# Redesigning a minibinder against a prevent-host-death protein

The binder covers a helical surface of a prevent-host-death protein from an unclassified Aurantimicrobium, together with the loop and strand that follow it. This surface mixes acidic and hydrophobic side chains, and the strand offers backbone groups for hydrogen bonding.

Target sequence, possibly one domain of the protein: MSVTLERKVFQSSELSRQPLPVFEAATVEPVEITRRDDDTLVLMSKRENDARDRLLELAAQIIAITVEDDPRPLGERCADVFNWMWALDAVDREQCALDLIRASRASFATKKAYLAMTELASWQATAAALADDLSNEPIQWHDINEPVEKP

Starting minibinder: SLKEIKIITGKATVFYKDKKTGEEKEKNVQYSHPVPVEKGGELTPKMIRTLVRKIIEKIREQLQ

Predicted complex (target, then binder):
Amino acid sequence: MSVTLERKVFQSSELSRQPLPVFEAATVEPVEITRRDDDTLVLMSKRENDARDRLLELAAQIIAITVEDDPRPLGERCADVFNWMWALDAVDREQCALDLIRASRASFATKKAYLAMTELASWQATAAALADDLSNEPIQWHDINEPVEKP
Amino acid sequence: SLKEIKIITGKATVFYKDKKTGEEKEKNVQYSHPVPVEKGGELTPKMIRTLVRKIIEKIREQLQ
Repeated sequence: MSVTLERKVFQSSELSRQPLPVFEAATVEPVEITRRDDDTLVLMSKRENDARDRLLELAAQIIAITVEDDPRPLGERCADVFNWMWALDAVDREQCALDLIRASRASFATKKAYLAMTELASWQATAAALADDLSNEPIQWHDINEPVEKP
Repeated sequence: SLKEIKIITGKATVFYKDKKTGEEKEKNVQYSHPVPVEKGGELTPKMIRTLVRKIIEKIREQLQ
């Protein structure tokens, strides 16, 4: 990555005098708060902080999975840790595992936790829908006379 | 938790094998299926593709 990531920087005195611009900036993305004789602090939304914590947890679980000497498909190995993946079939389990790894790598490379967290939430919602509706309800359909070219 | 119902609808050509004759056949279908999601949740394109594939698999099983 050759792009310099720019973060807005505020002095602690700016936060004291005019807090609203600092809060608005911090809501968009993390900002730095410099202090004269102390370490620089980072200010971010709770949503951003929670997403980063969840990303760290996901990455730790992926590392634990990948370091094991286990010949099973990656999707099965991931499903033993993320049990909701067992609602997916084998093809979807494998794709989910790959998507989570790729999204996590993208999140670390860009420092945008939402890339991984959006992917995780989407697969979890898919798994939940498959467990609830598609296993329990017959499909409502009817015949039409002509072929349709899309799924 | 609170859930809301979204509807997946679409048209497809379903290919299946007739168990009585062994012939490969096709049927053009229009389908509709409710999907509960968390309130405020969205159906992403990946989610829709996965769910549609499963819907079509179930229709195929019903045809066979």

All structures and outcomes here are computed, so each verdict reflects a prediction and not a laboratory measurement.

The binder's second strand pairs with target residues Q140, H142 and I144. Its helix runs across target T126, L130 and L134 toward I139 and W141, while binder K46, R53 and K54 form salt bridges with acidic groups. Edits always refer to the 64-residue binder, and every higher residue number belongs to the target. Each variant is built on and compared with the current lead, initially the starting design.

## 1. V52L

V52L leaves the predicted outcome essentially unchanged. Neither valine nor leucine at this helix position makes steady contact with the target, so the extra carbon has little to offer. Binder Y31 gains contact with target W141, without evident benefit. The starting design remains the current lead.

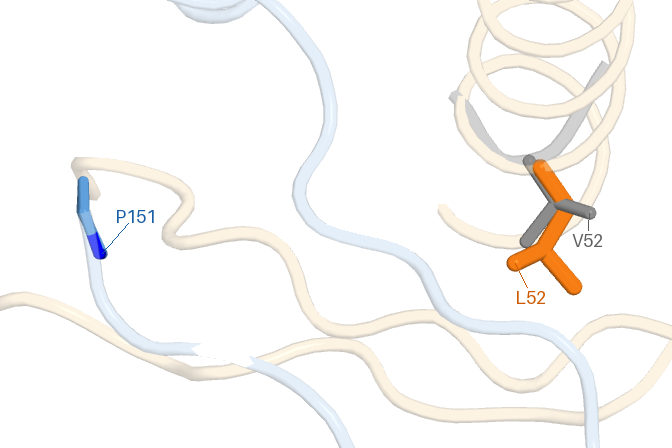
V52L near target P151, with the old side chain in gray, the new one in orange and target residues in blue. Dashes in these pictures mark polar contacts in a single prediction; the text counts only contacts that most of the models share.

## 2. T50I/Q62E

The predicted effect of T50I/Q62E is positive. In the binder helix, T50 rests against target T126, whereas I50 also reaches D92, W123 and L130. Replacing a hydroxyl with hydrocarbon plausibly suits the tryptophan and leucine. Near the helix end, Q62 only grazes the target, but E62 forms a hydrogen bond with W141. Either edit could be responsible, and both enter the current lead.

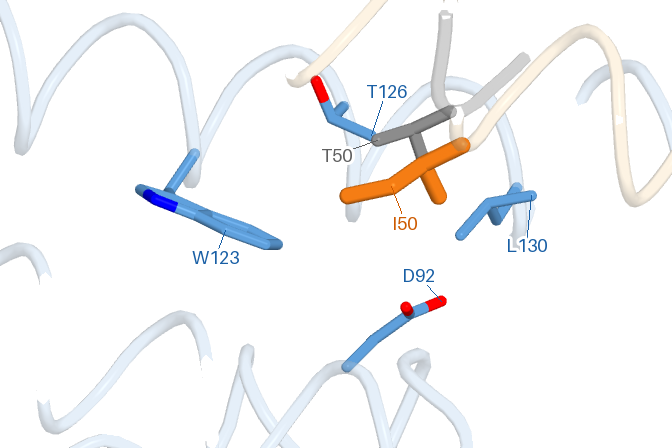
T50I with target D92, W123, T126 and L130.

## 3. Q30Y/I50M

Q30Y/I50M underperforms severely in silico. In the current lead, strand residue Q30 makes backbone hydrogen bonding contact with target H142 and lies against H142 and I144, while I50 sits on the helical surface. The variant has no reliable pose, so its contacts cannot show which edit does the damage. Both are discarded.

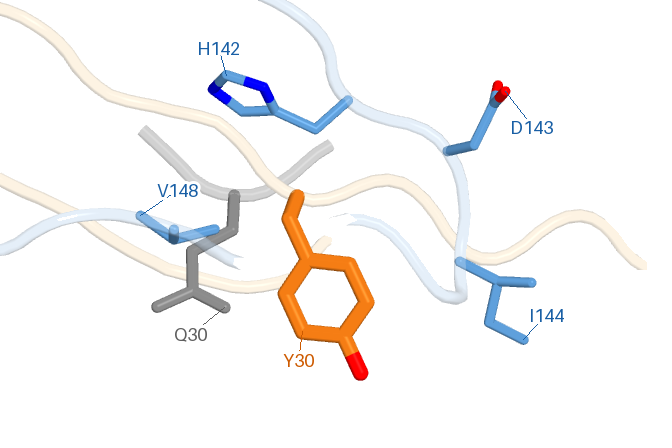
Q30Y with target H142, D143, I144 and V148.

## 4. K54L/I59V

For K54L/I59V, the predicted effect is strongly negative. Binder K54 pairs its charge with target D89 and also touches L130; leucine could supply only the nonpolar contact. Further along the helix, valine shortens a side chain that meets target I139 and W141. Either loss might matter, but the model cannot place this variant with confidence. The current lead stands.

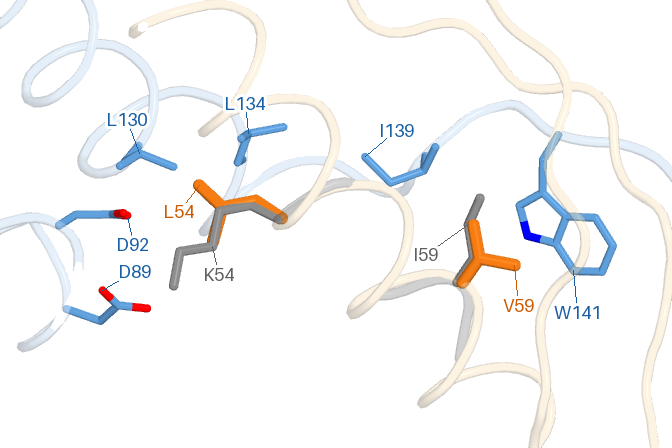
K54L/I59V laid onto the earlier design's pose, with target D89, L130, I139 and W141.

## 5. Y31W/I59V

Y31W/I59V underperforms in silico. On the binder strand, W31 packs against target W141, which Y31 only brushes, and V59 retains contact with I139 and W141. Other contacts shift: binder T9 and Q30 reach target V148, but K27 stops packing against W141 and D143, and N28 loses its backbone hydrogen bond to I144. The larger ring may disturb strand pairing, although its effect is not isolated. Neither edit is kept.

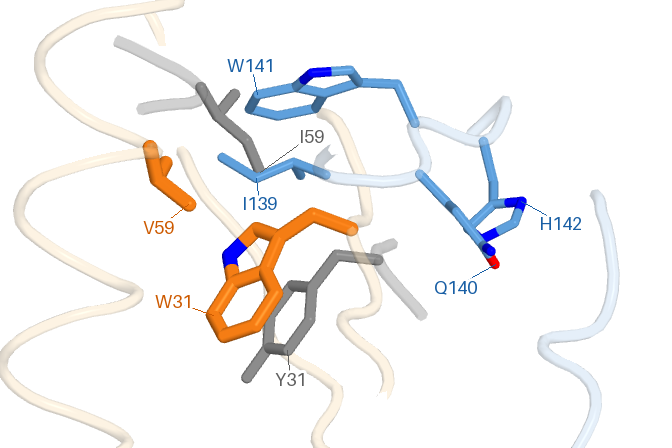
Y31W/I59V with target I139, Q140, W141 and H142, the old binder laid onto the new pose.

## 6. Y31F

Y31F has a negative predicted effect. Removing the hydroxyl leaves a ring that packs against target W141, and binder P36 picks up contact with target D133. These gains do not explain the decline. As with tryptophan at this position, added contact with W141 does not guarantee improvement, and tyrosine stays.

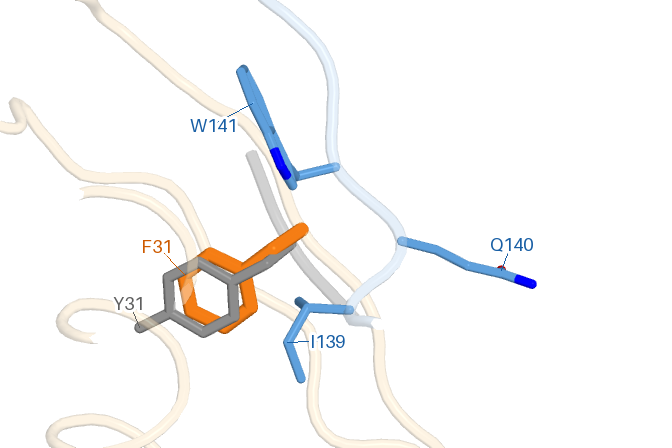
Y31F with target I139, Q140 and W141.

## 7. L51R/K54V

L51R/K54V underperforms by a wide margin in silico. Binder L51 lies on target A129 and L130, a nonpolar patch that would probably accommodate arginine's charge poorly. Valine at 54 cannot form the salt bridge to target D89. No dependable pose emerges, so both explanations remain inferences, and the pair is dropped.

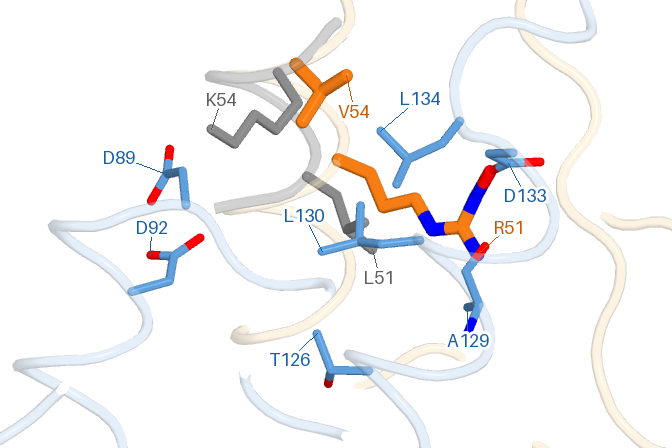
L51R/K54V with target residues including D89, A129, L130 and L134.

## 8. L51F

L51F outperforms the current lead in silico. Phenylalanine meets the same target residues as leucine, A129 and L130. Its broader ring may cover this hydrophobic patch more fully, improving the fit without needing new partners. The gain belongs to this single edit, which is carried forward.

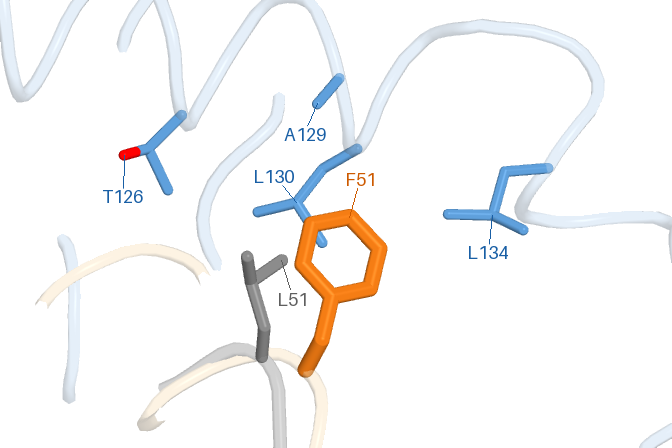
L51F with target T126, A129, L130 and L134.

## 9. E62A

The predicted effect of E62A is neutral. Alanine gives up the hydrogen bond to target W141 and scarcely reaches that residue. The bond therefore appears dispensable, which suggests, without proving, that T50I supplies most of the gain in variant 2. The current lead retains E62.

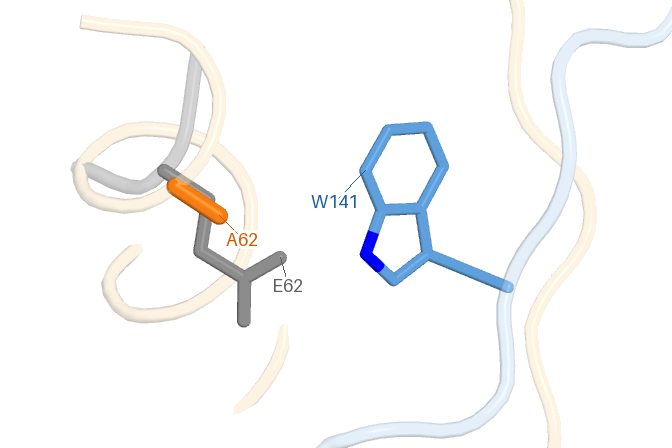
E62A with target W141.

## 10. L63I

L63I performs about as well as the current lead in silico. Both isomers pack against target W141 from the end of the binder helix, where the exact branching seems unimportant. Leucine is retained.

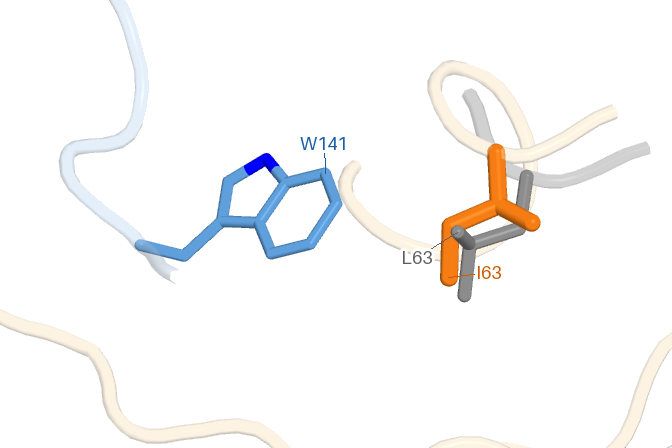
L63I with target W141.

## 11. I50M

On its own, I50M has a strongly negative predicted effect. Methionine keeps contact with target D92 and W123 but exchanges L130 for T126. New contacts elsewhere, including a salt bridge from binder K54 to target D133, do not compensate. A long, flexible side chain may fit this site less well than a compact, branched one. I50M could thus account for the decline in variant 3, leaving the effect of Q30Y unknown. Isoleucine stays.

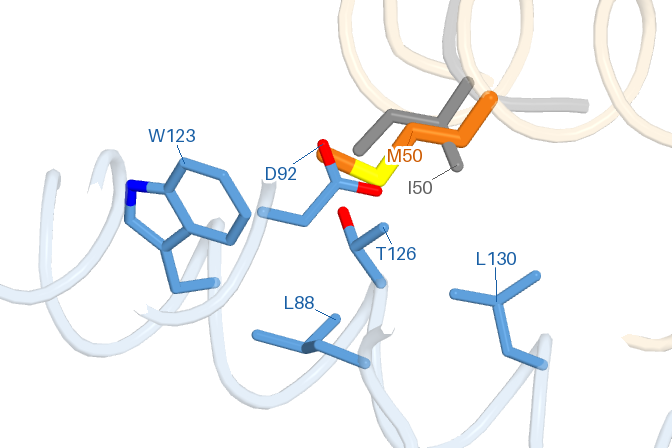
I50M with target L88, D92, W123, T126 and L130.

## 12. P36A/V52T

P36A/V52T outperforms the current lead in silico. On the binder strand, alanine touches target D132 just as proline does, while neither valine nor threonine at helix position 52 steadily contacts the target. The contacts leave the gain unexplained. Alanine may relax the strand's backbone, or threonine may suit its surroundings within the binder. Both edits join the current lead.

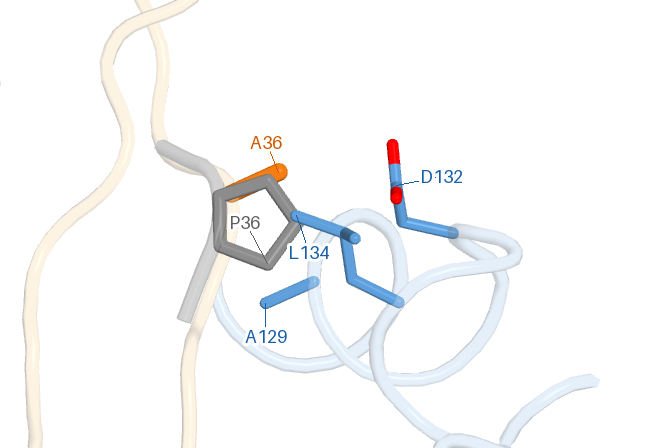
P36A with target A129, D132 and L134.

## 13. E38P

E38P makes no appreciable difference to the prediction. This strand position has no steady target contact before or after the edit, which may explain why it tolerates losing a charge and gaining a rigid ring. The edit is not adopted.

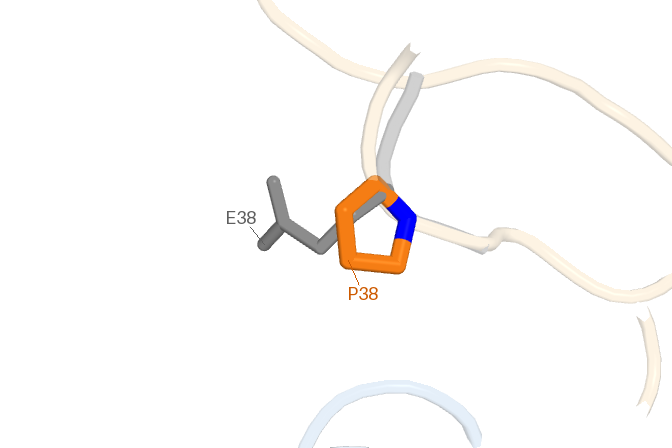
E38P, with no target residue close enough to be drawn.

## 14. A36V/L63Y

The predicted effect is negative for A36V/L63Y. Binder V36 still touches target D132, and Y63 still packs against target W141. Both side chains are bulkier without gaining partners, so crowding is possible, but the contacts identify no cause. The current lead is unchanged.

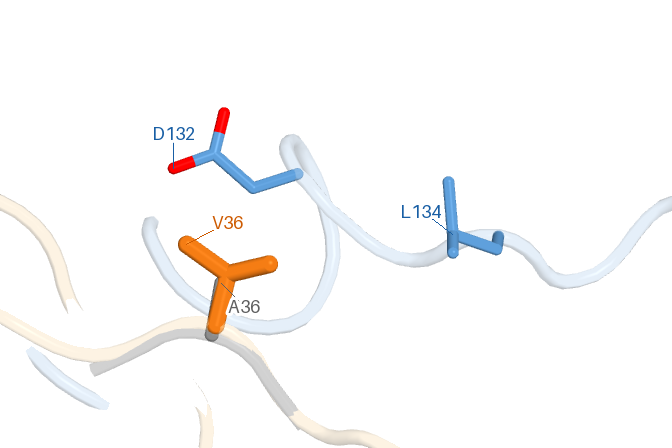
A36V with target D132 and L134.

## 15. N28T/I50V

N28T/I50V roughly matches the current lead in silico. Binder T28 preserves the backbone hydrogen bond and packing with target I144, consistent with strand pairing that relies on main-chain atoms. V50 keeps target D92, W123 and L130 and adds T126. Like isoleucine, valine is nonpolar and branches close to the backbone, which may be what this site favors. Neither edit is carried forward.

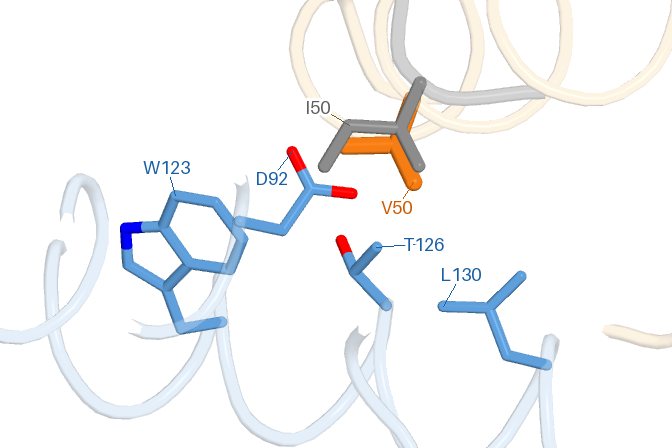
I50V with target D92, W123, T126 and L130.

## 16. H33I/K58I

H33I/K58I underperforms in silico. On the binder strand, H33 lies against target E137 and I139, whereas I33 has no steady partner. In the helix, I58 keeps the contact with I139, but neighboring I59 loses its own. Thinner packing around this target loop may explain the decline, though the edits cannot be separated. Both are rejected.

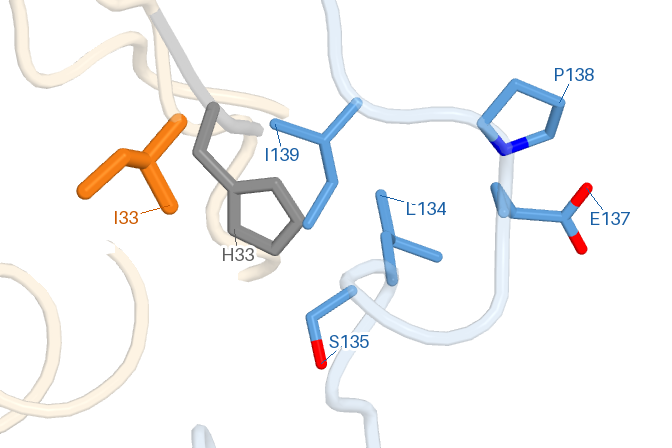
H33I with target L134, S135, E137, P138 and I139.

## The final design

The best design is variant 12, which carries P36A/T50I/L51F/V52T/Q62E. It far outperforms the starting design in silico, and its interface is predicted with confidence.

Final sequence: SLKEIKIITGKATVFYKDKKTGEEKEKNVQYSHPVAVEKGGELTPKMIRIFTRKIIEKIREELQ

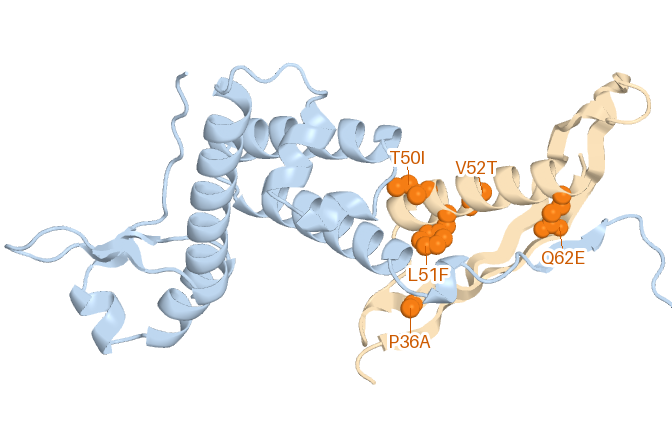
The final complex, with the target in pale blue, the binder in pale orange and side chains that differ from the start as orange spheres.

## What this target wants from a binder

On the target's helical surface, the predictions favor a compact, branched hydrophobic residue at binder position 50, against W123 and L130, and phenylalanine at 51, over A129 and L130. Around them, binder K46 pairs with target E119, R53 with D89 and D92, and K54 with D89. Both variants that replace K54 fare very poorly, though each carries a second edit.

Along the target's strand, the modelled interface rests on backbone pairing from binder positions 28, 30 and 32 to I144, H142 and Q140. Nonpolar side chains at binder 55, 59 and 63 cover target I139 and W141, and the predictions favor retaining binder Y31 and H33 nearby. Binder A36 and T52 are favored as a pair, while positions 38 and 62 tolerate the changes tried.

The predictions argue most directly against methionine at 50 and phenylalanine at 31. On the weaker evidence of paired edits, they also discourage a charge at 51, a nonpolar residue at 54, tryptophan at 31 and added bulk at 36 and 63 together.